User: The target is the bacterial ribonuclease P protein component.

Target sequence: MLKKQHRITSEKDFKRIYQKGKFFNIDGINIRFMPNRLSYSRVAIVVLKKGTKKAVKRNKVKRQVREIIRLMFLKIKPRFDIVITVKIDLSSKKYQEIEKSLLEGLKRIRLIDDEKNRNNIN

Starting nanobody, numbered sequentially along its chain: QVQLVESGGGLVQAGGSLRLSCAASGFSLSTEFVYWYRQAPGKEREWVAAIWWDGSLTEYADSVKGRFTISRDNAKNTVYLQMNSLKPEDTAVYYCYVYVGSEYWGQGTQVTVSA

The two are predicted to dock like this:
């Protein structure tokens, strides 16, 4: 479970992120992000009702995504606000499939370091 | 090795201007978010400005908005902070910051604004 300080809860903060943040779509997941003023990153997880009609399924996917993010949190660059929105029904996906999508997405937007994207200066 | 070197600080009268530079080595700034922070004597280090790796978005602390401009020159691997209409309360050591696998801070450059 992410610490309370690592969660985005303010409507003002959500509005700022949606208006100004950059985003990336991967496997039915939208990752929206922007710098914040804190010394640490914050994450919000949203599972859209339009994509996942049943509350039980939405809660399952939300718990999976929350646990995935919690376990990789120390690898995520600090000082970012990040909103992860699940747009389609991922409730039948294996945990490892969702984890792979999130990791790849976070590497593509440079919030997790990917050594093959790093310039090597000798 | 990753290194950041700030320069351009100095003593200036209130209302004056300074341009700070943050030169990077050991990595390319063209792929990184860059932040400016400052620390006044006896105070905690505070965020001043940030710039996206492509320059598409800049953010500023309320206390400097409209007076300071962050910019980047990727060909020189350098980020700048143009400081206009300086006030005595802007007096601080200014640091640039990146996260490239871990946190990196420059050594800082002193800005002193006299009344």
């Amino acid at each position: 479970m992410l610490k309370k300080q690592h969660r985005i809860t303010s409507e003002k903060d959500f509005k700022r992120i949606y208006q100004k943040g950059k985003f990336f779509n991967i496997d039915g997941i939208n990752i929206r992000f922007m710098p914040n003023r804190l010394s640490y990153s914050r994450v919000a997880i949203v599972v859209l009702k339009k994509g996942t009609k049943k509350a039980v399924k939405r809660n399952k996917v939300k718990r999976q995504v929350r646990e995935i993010i919690r376990l990789m949190f120390l690898k995520i660059k600090p000082r970012f606000d990040i909103v992860i929105t699940v747009k389609i029904d991922l409730s039948s996906k294996k945990y490892q499939e969702i984890e792979k999508s999130l990791l790849e997405g976070l590497k593509r937007i440079r919030l997790i370091d990917d050594e093959k994207n790093r310039n090597n200066i000798n | 090795q990753v290194q950041l070197v700030e320069s351009g600080g100095g003593l200036v009268q209130a209302g004056g201007s300074l341009r700070l530079s943050c030169a990077a080595s050991g990595f390319s700034l063209s792929t990184e978010f860059v932040y400016w922070y400052r620390q006044a004597p006896g105070k905690e280090r505070e965020w001043v400005a940030a710039i996206w790796w492509d320059g598409s978005l800049t953010e500023y602390a309320d206390s400097v908005k409209g007076r300071f401009t962050i910019s980047r020159d990727n060909a020189k691997n350098t980020v700048y902070l143009q400081m206009n209409s300086l006030k005595p309360e802007d007096t601080a050591v200014y640091y640039c910051y990146v996260y490239v696998g871990s946190e990196y801070w420059g050594q800082g450059t002193q800005v002193t604004v006299s009344a």

All structures and binding outcomes here are computed predictions, not measurements.

Does the binder edit Trp52 to Leu give the target a stronger partner than the start?

Model: Yes, a stronger partner is predicted. In CDR2, tryptophan lies against the target's Lys22, Phe33, Met34 and Pro35. Leucine keeps only Lys22, but binder Ala50 now reaches target Pro35, so less bulk may let neighbours settle closer. This becomes the reference, the best design so far, on which the next step builds.

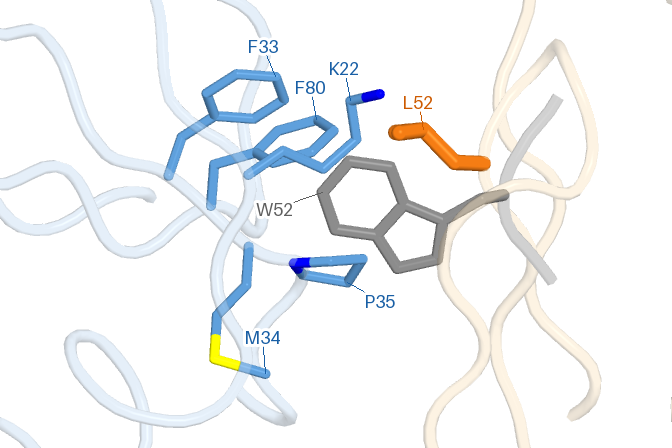
Trp52 to Leu, old side chain gray and new orange, with target Lys22, Phe33, Met34 and Pro35 in blue. The close-ups each come from a single predicted structure, whose polar contacts are dashed; a bond that most other predictions lack is treated as absent in the text.

User: Estimate whether Gly101 to Leu improves, impairs or maintains binding.

Model: It likely maintains predicted binding. This CDR3 glycine only grazes target Asp113, whereas leucine makes a backbone hydrogen bond to it and meets target Arg118 and Ile121. The added contacts bring no clear benefit, so the reference stays.

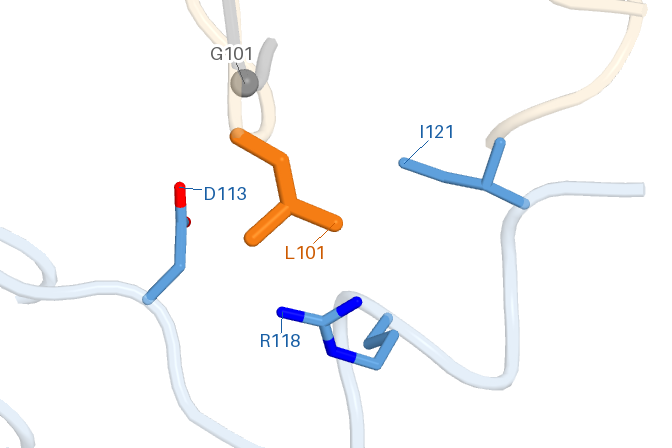
Gly101 to Leu, with target Asp113, Arg118 and Ile121.

User: Compared with the reference, does Thr31 to Arg improve binding?

Model: No, predicted binding is on a par. In CDR1, threonine rests against target Arg110. Arginine instead puts a positive charge near that positive side chain, apparently at little net cost. The edit is not kept.

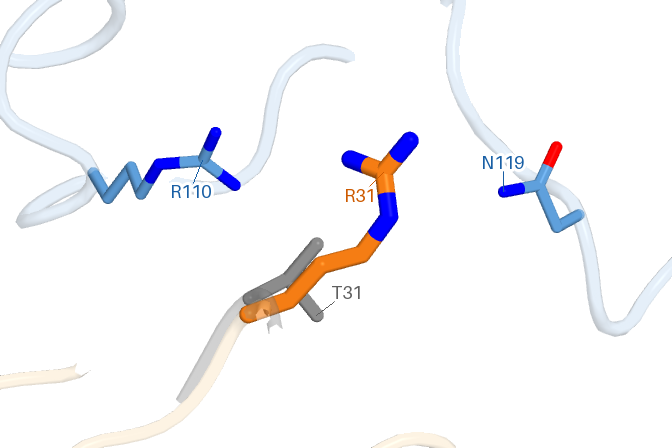
Thr31 to Arg, with target Arg110 and Asn119.

User: How would Tyr99 to Val with Gly101 to Ser change engagement with the target?

Model: They greatly weaken modelled engagement and are dropped. Tyr99 in CDR3 lies against target Lys77 and Pro78, which valine may be too short to cover. The variant cannot be placed reliably, however, and the two edits' effects cannot be separated.

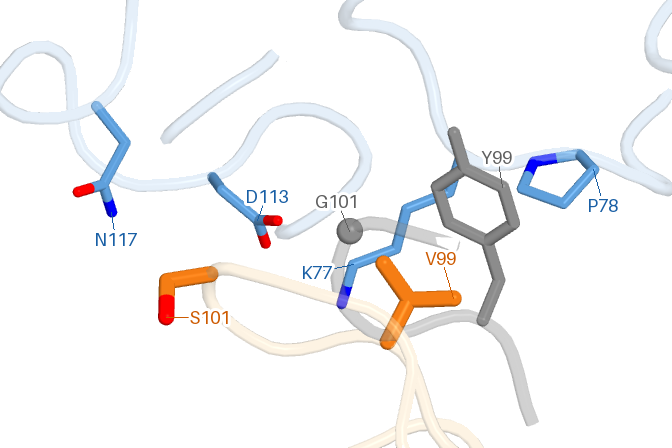
Tyr99 to Val and Gly101 to Ser, with target Lys77, Pro78 and Asp113.

User: Does Leu57 to Gln make a stronger partner?

Model: No, a far weaker one is predicted, so leucine stays. It sits in CDR2 against target Gly21, Lys22, Met34 and Pro35. A polar amide probably suits the greasy methionine and proline poorly, though there is no dependable structure of the variant to confirm this.

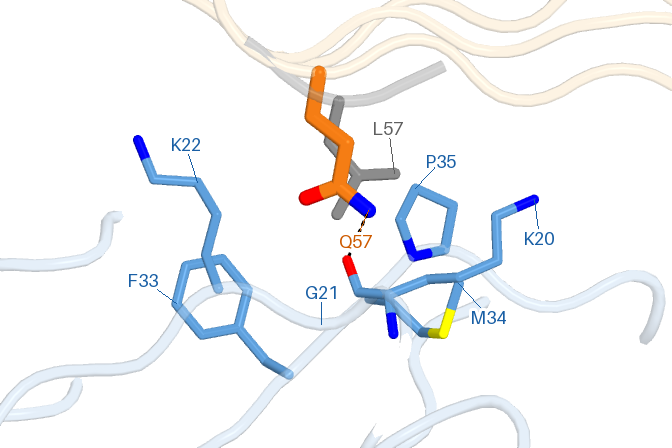
Leu57 to Gln, with target Gly21, Lys22, Met34 and Pro35.

User: Estimate the effect of Thr31 to Arg with Trp53 to Tyr.

Model: They likely improve predicted binding, and both enter the reference. In CDR2, Tyr53 retains tryptophan's contacts with target Ile109 and Arg110 but leaves target Phe33. Arg31 now lies along target Arg110 and Asn117 despite the like charge. Since Arg31 alone makes no clear difference, the gain probably comes from the smaller ring or the pairing.

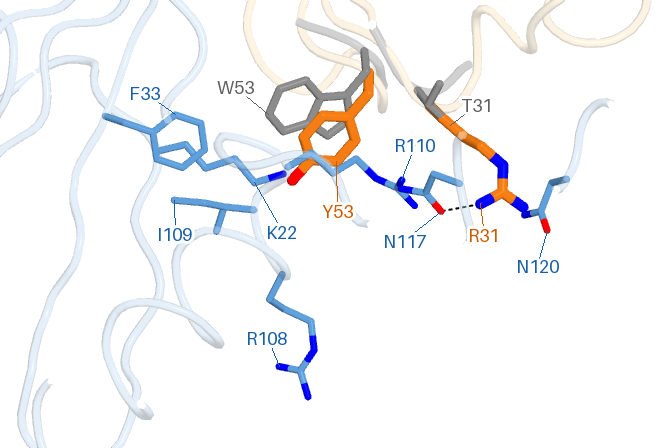
Thr31 to Arg and Trp53 to Tyr, with target Phe33, Ile109, Arg110 and Asn117.

User: Against the reference, does Tyr53 to Glu with Leu57 to Trp improve binding?

Model: No, computed binding declines, and neither is kept. Glutamate only brushes target Ile109 and Arg110, where the ring rests. Trp57 spreads over more of the target, but binder Tyr35 loses its hydrogen bond to target Arg79. Either the missing ring or the added bulk could be responsible.

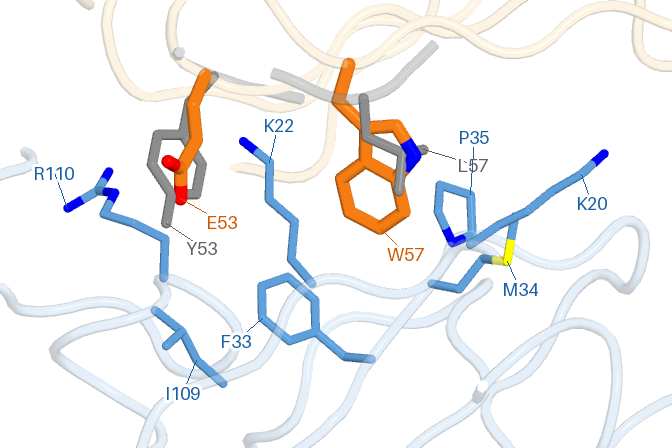
Tyr53 to Glu and Leu57 to Trp, with target Met34, Pro35, Ile109 and Arg110.

User: How would the binder's Phe33 to Ile change engagement?

Model: It weakens predicted engagement, so phenylalanine stays. This CDR1 ring spans the target's Phe33, Phe80, Arg110 and Leu111, while isoleucine reaches just Pro35 and Phe80. A broad, flat side chain seems to fit this mostly nonpolar patch better.

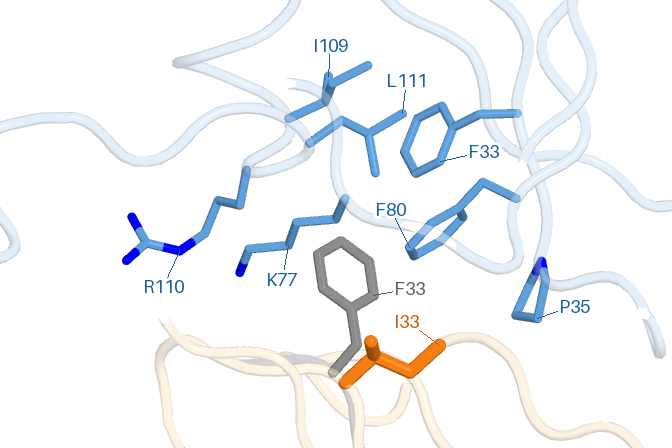
Phe33 to Ile, with target Phe33, Pro35, Phe80, Arg110 and Leu111.

User: Does Tyr53 to Met with Glu59 to Asp make a stronger partner?

Model: No, a weaker one is expected, and the reference holds. Methionine gives up tyrosine's hold on target Ile109 and Arg110. Asp59 in CDR2 keeps a salt bridge to target Arg16 and adds one to Lys20. The lost ring is a plausible cause, though it is not isolated here.

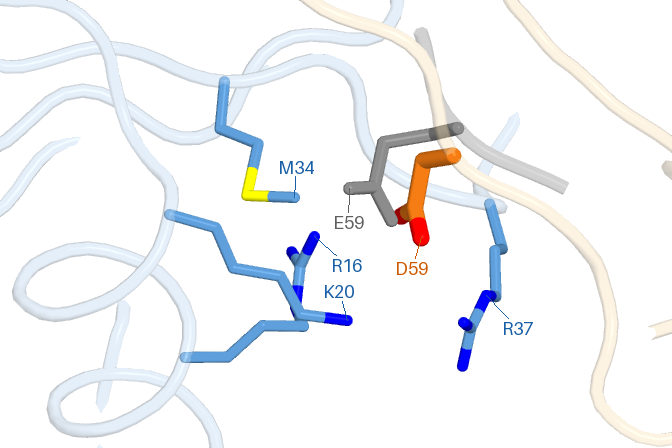
Glu59 to Asp, with target Arg16, Lys20 and Met34.

User: Estimate what Glu32 to Tyr does to binding.

Model: It likely impairs predicted binding and is discarded. This CDR1 glutamate forms a salt bridge with target Lys77, while sitting near the target's negative Asp113. Tyrosine hardly reaches either, suggesting that the bridge is worth more than relief from the repulsion.

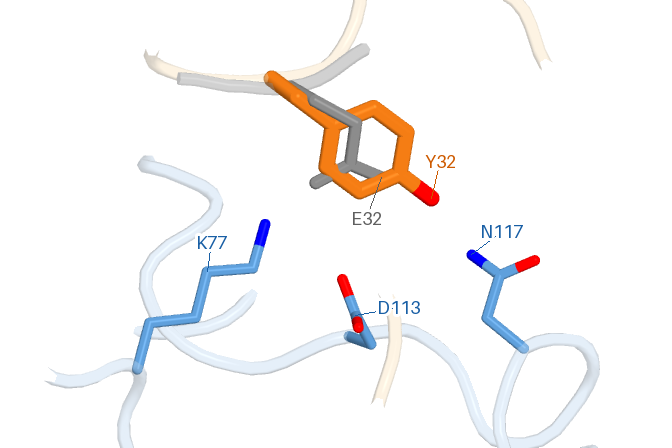
Glu32 to Tyr, with target Lys77, Asp113 and Asn117.

User: Does the Leu57 to Val version bind better than the reference?

Model: No, modelled binding is about level, so leucine remains. Valine trades target Gly21 and Pro35 for Met34, and binder Ser56 loses its hydrogen bond to target Lys22. Unlike glutamine, valine keeps the position nonpolar, which may be why it is tolerated.

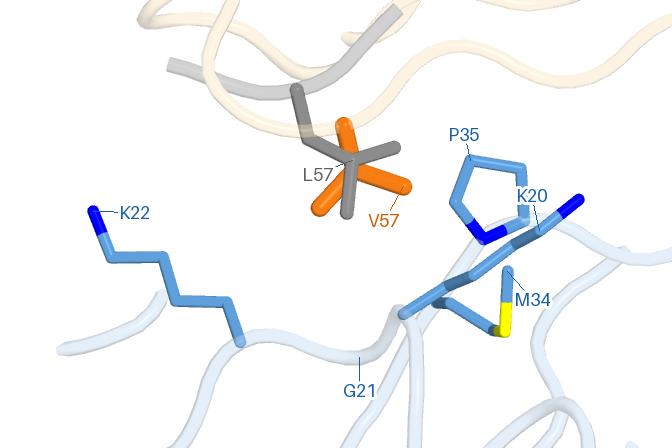
Leu57 to Val, with target Gly21, Lys22, Met34 and Pro35.

User: How would Gly101 to Leu with Ser102 to Arg change engagement?

Model: They strengthen predicted engagement, and both are carried forward. Leu101 keeps the backbone hydrogen bond that glycine now makes to target Asp113 and adds packing against Asp113, Arg118 and Ile121. Neither serine nor arginine at 102 holds a lasting contact. Leu101 alone is neutral in an earlier step, so the contacts do not fully explain this gain.

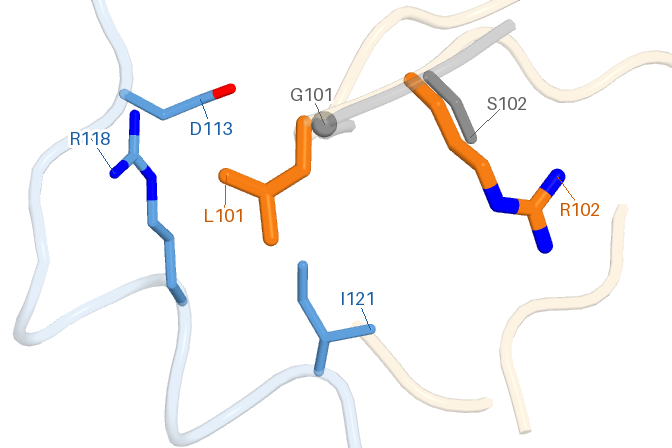
Gly101 to Leu and Ser102 to Arg, with target Asp113, Arg118 and Ile121.

User: Does Leu52 to Trp with Leu101 to Gly make a stronger partner?

Model: No, a much weaker one is predicted, and both leucines stay. Glycine gives up target Arg118 and Ile121. Tryptophan adds target Met34, but binder Leu57 comes away from target Gly21 and Pro35. Either reversal may contribute.

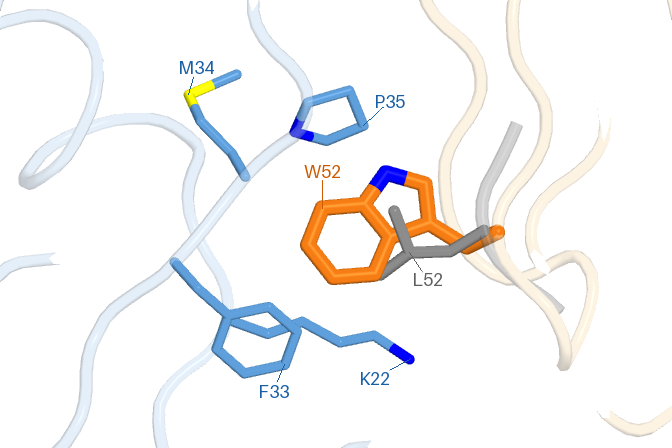
Leu52 to Trp, with target Lys22, Phe33, Met34 and Pro35.

User: Estimate whether Tyr99 to Leu improves, impairs or maintains binding.

Model: It likely impairs predicted binding severely, so tyrosine stays. Leucine still touches target Pro78 but loses both the packing and the backbone hydrogen bond with Lys77. Binder Tyr35 also loses contacts, so the aromatic ring at 99 may help seat the wider interface.

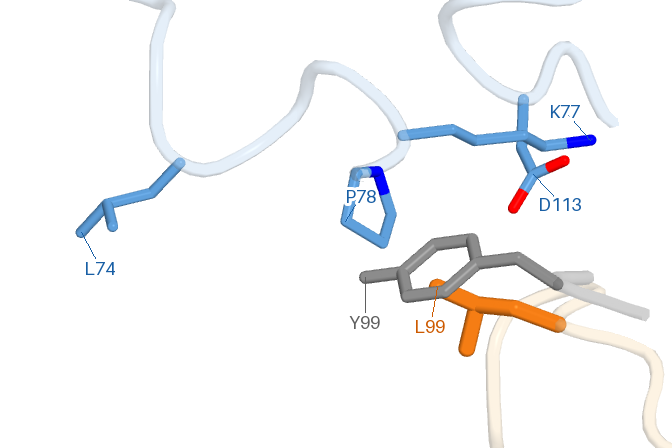
Tyr99 to Leu, with target Lys77 and Pro78.

User: Compared with the reference, does Tyr35 to Ile improve binding?

Model: Yes, computed binding improves, giving a new reference. This CDR1 position still touches target Arg79 but loses the hydrogen bond to its backbone and the contact with target Pro35. Meanwhile binder Leu52 reaches target Phe80, and framework Tyr60 and Asp62 gain a backbone hydrogen bond and a salt bridge, respectively, with target Arg37. The smaller side chain may let the binder reseat.

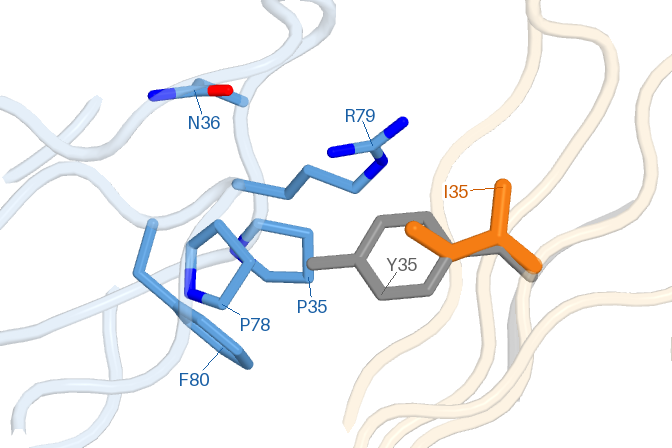
Tyr35 to Ile, with target Pro35, Arg79 and Phe80.

User: How would Leu52 to Ile with Tyr97 to Arg change engagement?

Model: They sharply weaken modelled engagement and are dropped. In the reference, Leu52 meets target Lys22, Phe33 and Phe80, and Tyr97 in CDR3 lies against target Arg79. Arginine facing arginine could repel, but no trustworthy arrangement emerges, and this step cannot single out either edit.

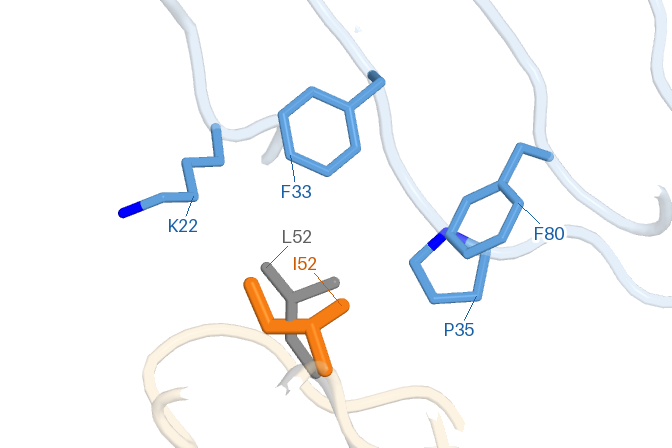
Leu52 to Ile, with target Lys22, Phe33, Pro35 and Phe80.

User: Does Leu52 to Trp alone make a stronger partner?

Model: No, a far weaker one is predicted, so the reference stands. Tryptophan keeps leucine's contacts and adds target Met34 and Pro35. Yet binder Phe33, Ile35 and Ala50 lose target Lys77, Arg79 and Pro35, respectively. The large ring seems to prop its neighbours away from the surface.

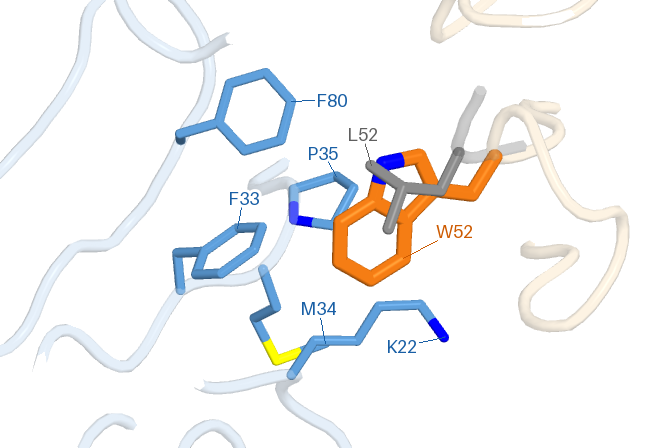
Leu52 to Trp, with target Lys22, Phe33, Met34, Pro35 and Phe80.

User: Estimate the effect of Leu52 to Phe with Glu59 to Ser.

Model: They likely impair predicted binding greatly, and neither is kept. Phenylalanine gains target Met34 and Pro35 but leaves Phe80, while serine loses glutamate's contact with Met34. This fits a penalty for rings at 52, although Ser59 may share the blame.

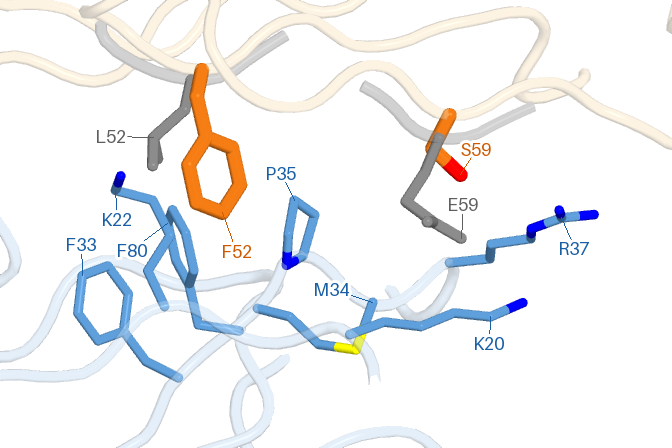
Leu52 to Phe and Glu59 to Ser, with target Met34, Pro35 and Phe80.

User: Does Ile35 to Val with Leu52 to Ile bind better than the reference?

Model: Yes, predicted binding improves, and both are kept. Val35 only skims target Arg79, which binder Phe33 now contacts. Ile52 keeps target Phe80 and exchanges the target's Lys22 and Phe33 for Pro35, while binder Glu32 gains a hydrogen bond to target Asn117. Compact side chains may allow a closer fit, though neither edit earns the credit alone. The result also casts suspicion on Arg97 in the earlier pairing with Ile52.

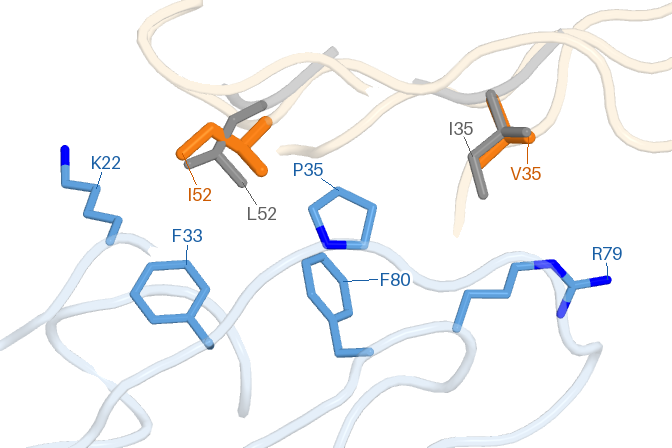
Ile35 to Val and Leu52 to Ile, with target Pro35, Arg79 and Phe80.

User: Which design is best overall, and what does this target want from a binder?

Model: That last reference is best, with a confidently modelled interface and far better predicted binding than the start. It carries Thr31 to Arg, Tyr35 to Val, Trp52 to Ile, Trp53 to Tyr, Gly101 to Leu and Ser102 to Arg.

Final sequence: QVQLVESGGGLVQAGGSLRLSCAASGFSLSREFVVWYRQAPGKEREWVAAIIYDGSLTEYADSVKGRFTISRDNAKNTVYLQMNSLKPEDTAVYYCYVYVLREYWGQGTQVTVSA

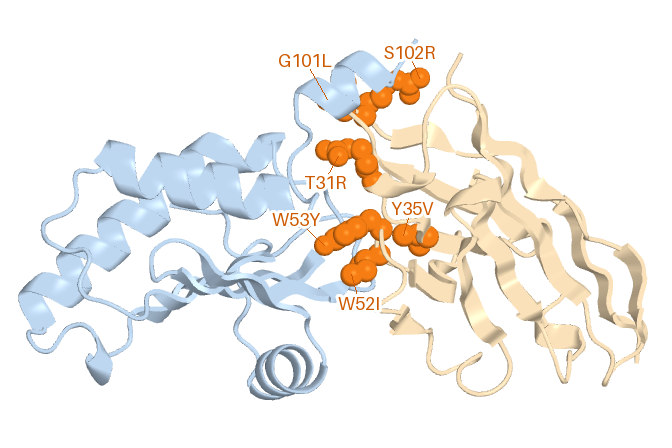
The final complex, target pale blue and binder pale orange, with side chains that differ from the start as orange spheres.

The predictions favor aromatic rings at particular binder positions: Tyr99 against target Lys77 and Pro78, Phe33 against target Phe80 and, less certainly, Tyr53 against target Ile109 and Arg110 and Tyr97 against target Arg79. They favor compact aliphatic side chains at binder 35 and 52, and leucine or valine at 57. Leu101, against target Asp113 and Arg118, shows a benefit only in a design that also carries Arg102.

Around this packing, acidic binder residues complement a basic target: Glu32 pairs with Lys77, Asp54 with Lys22, Glu59 with Lys20 and Asp62 with Arg37.

The predictions argue against a bulky ring at binder 52, polar glutamine at 57, removing the rings at 33 or 99, losing the charge at 32 and, probably, arginine at 97. Extra contacts at one position are a poor guide when they cost its neighbours theirs.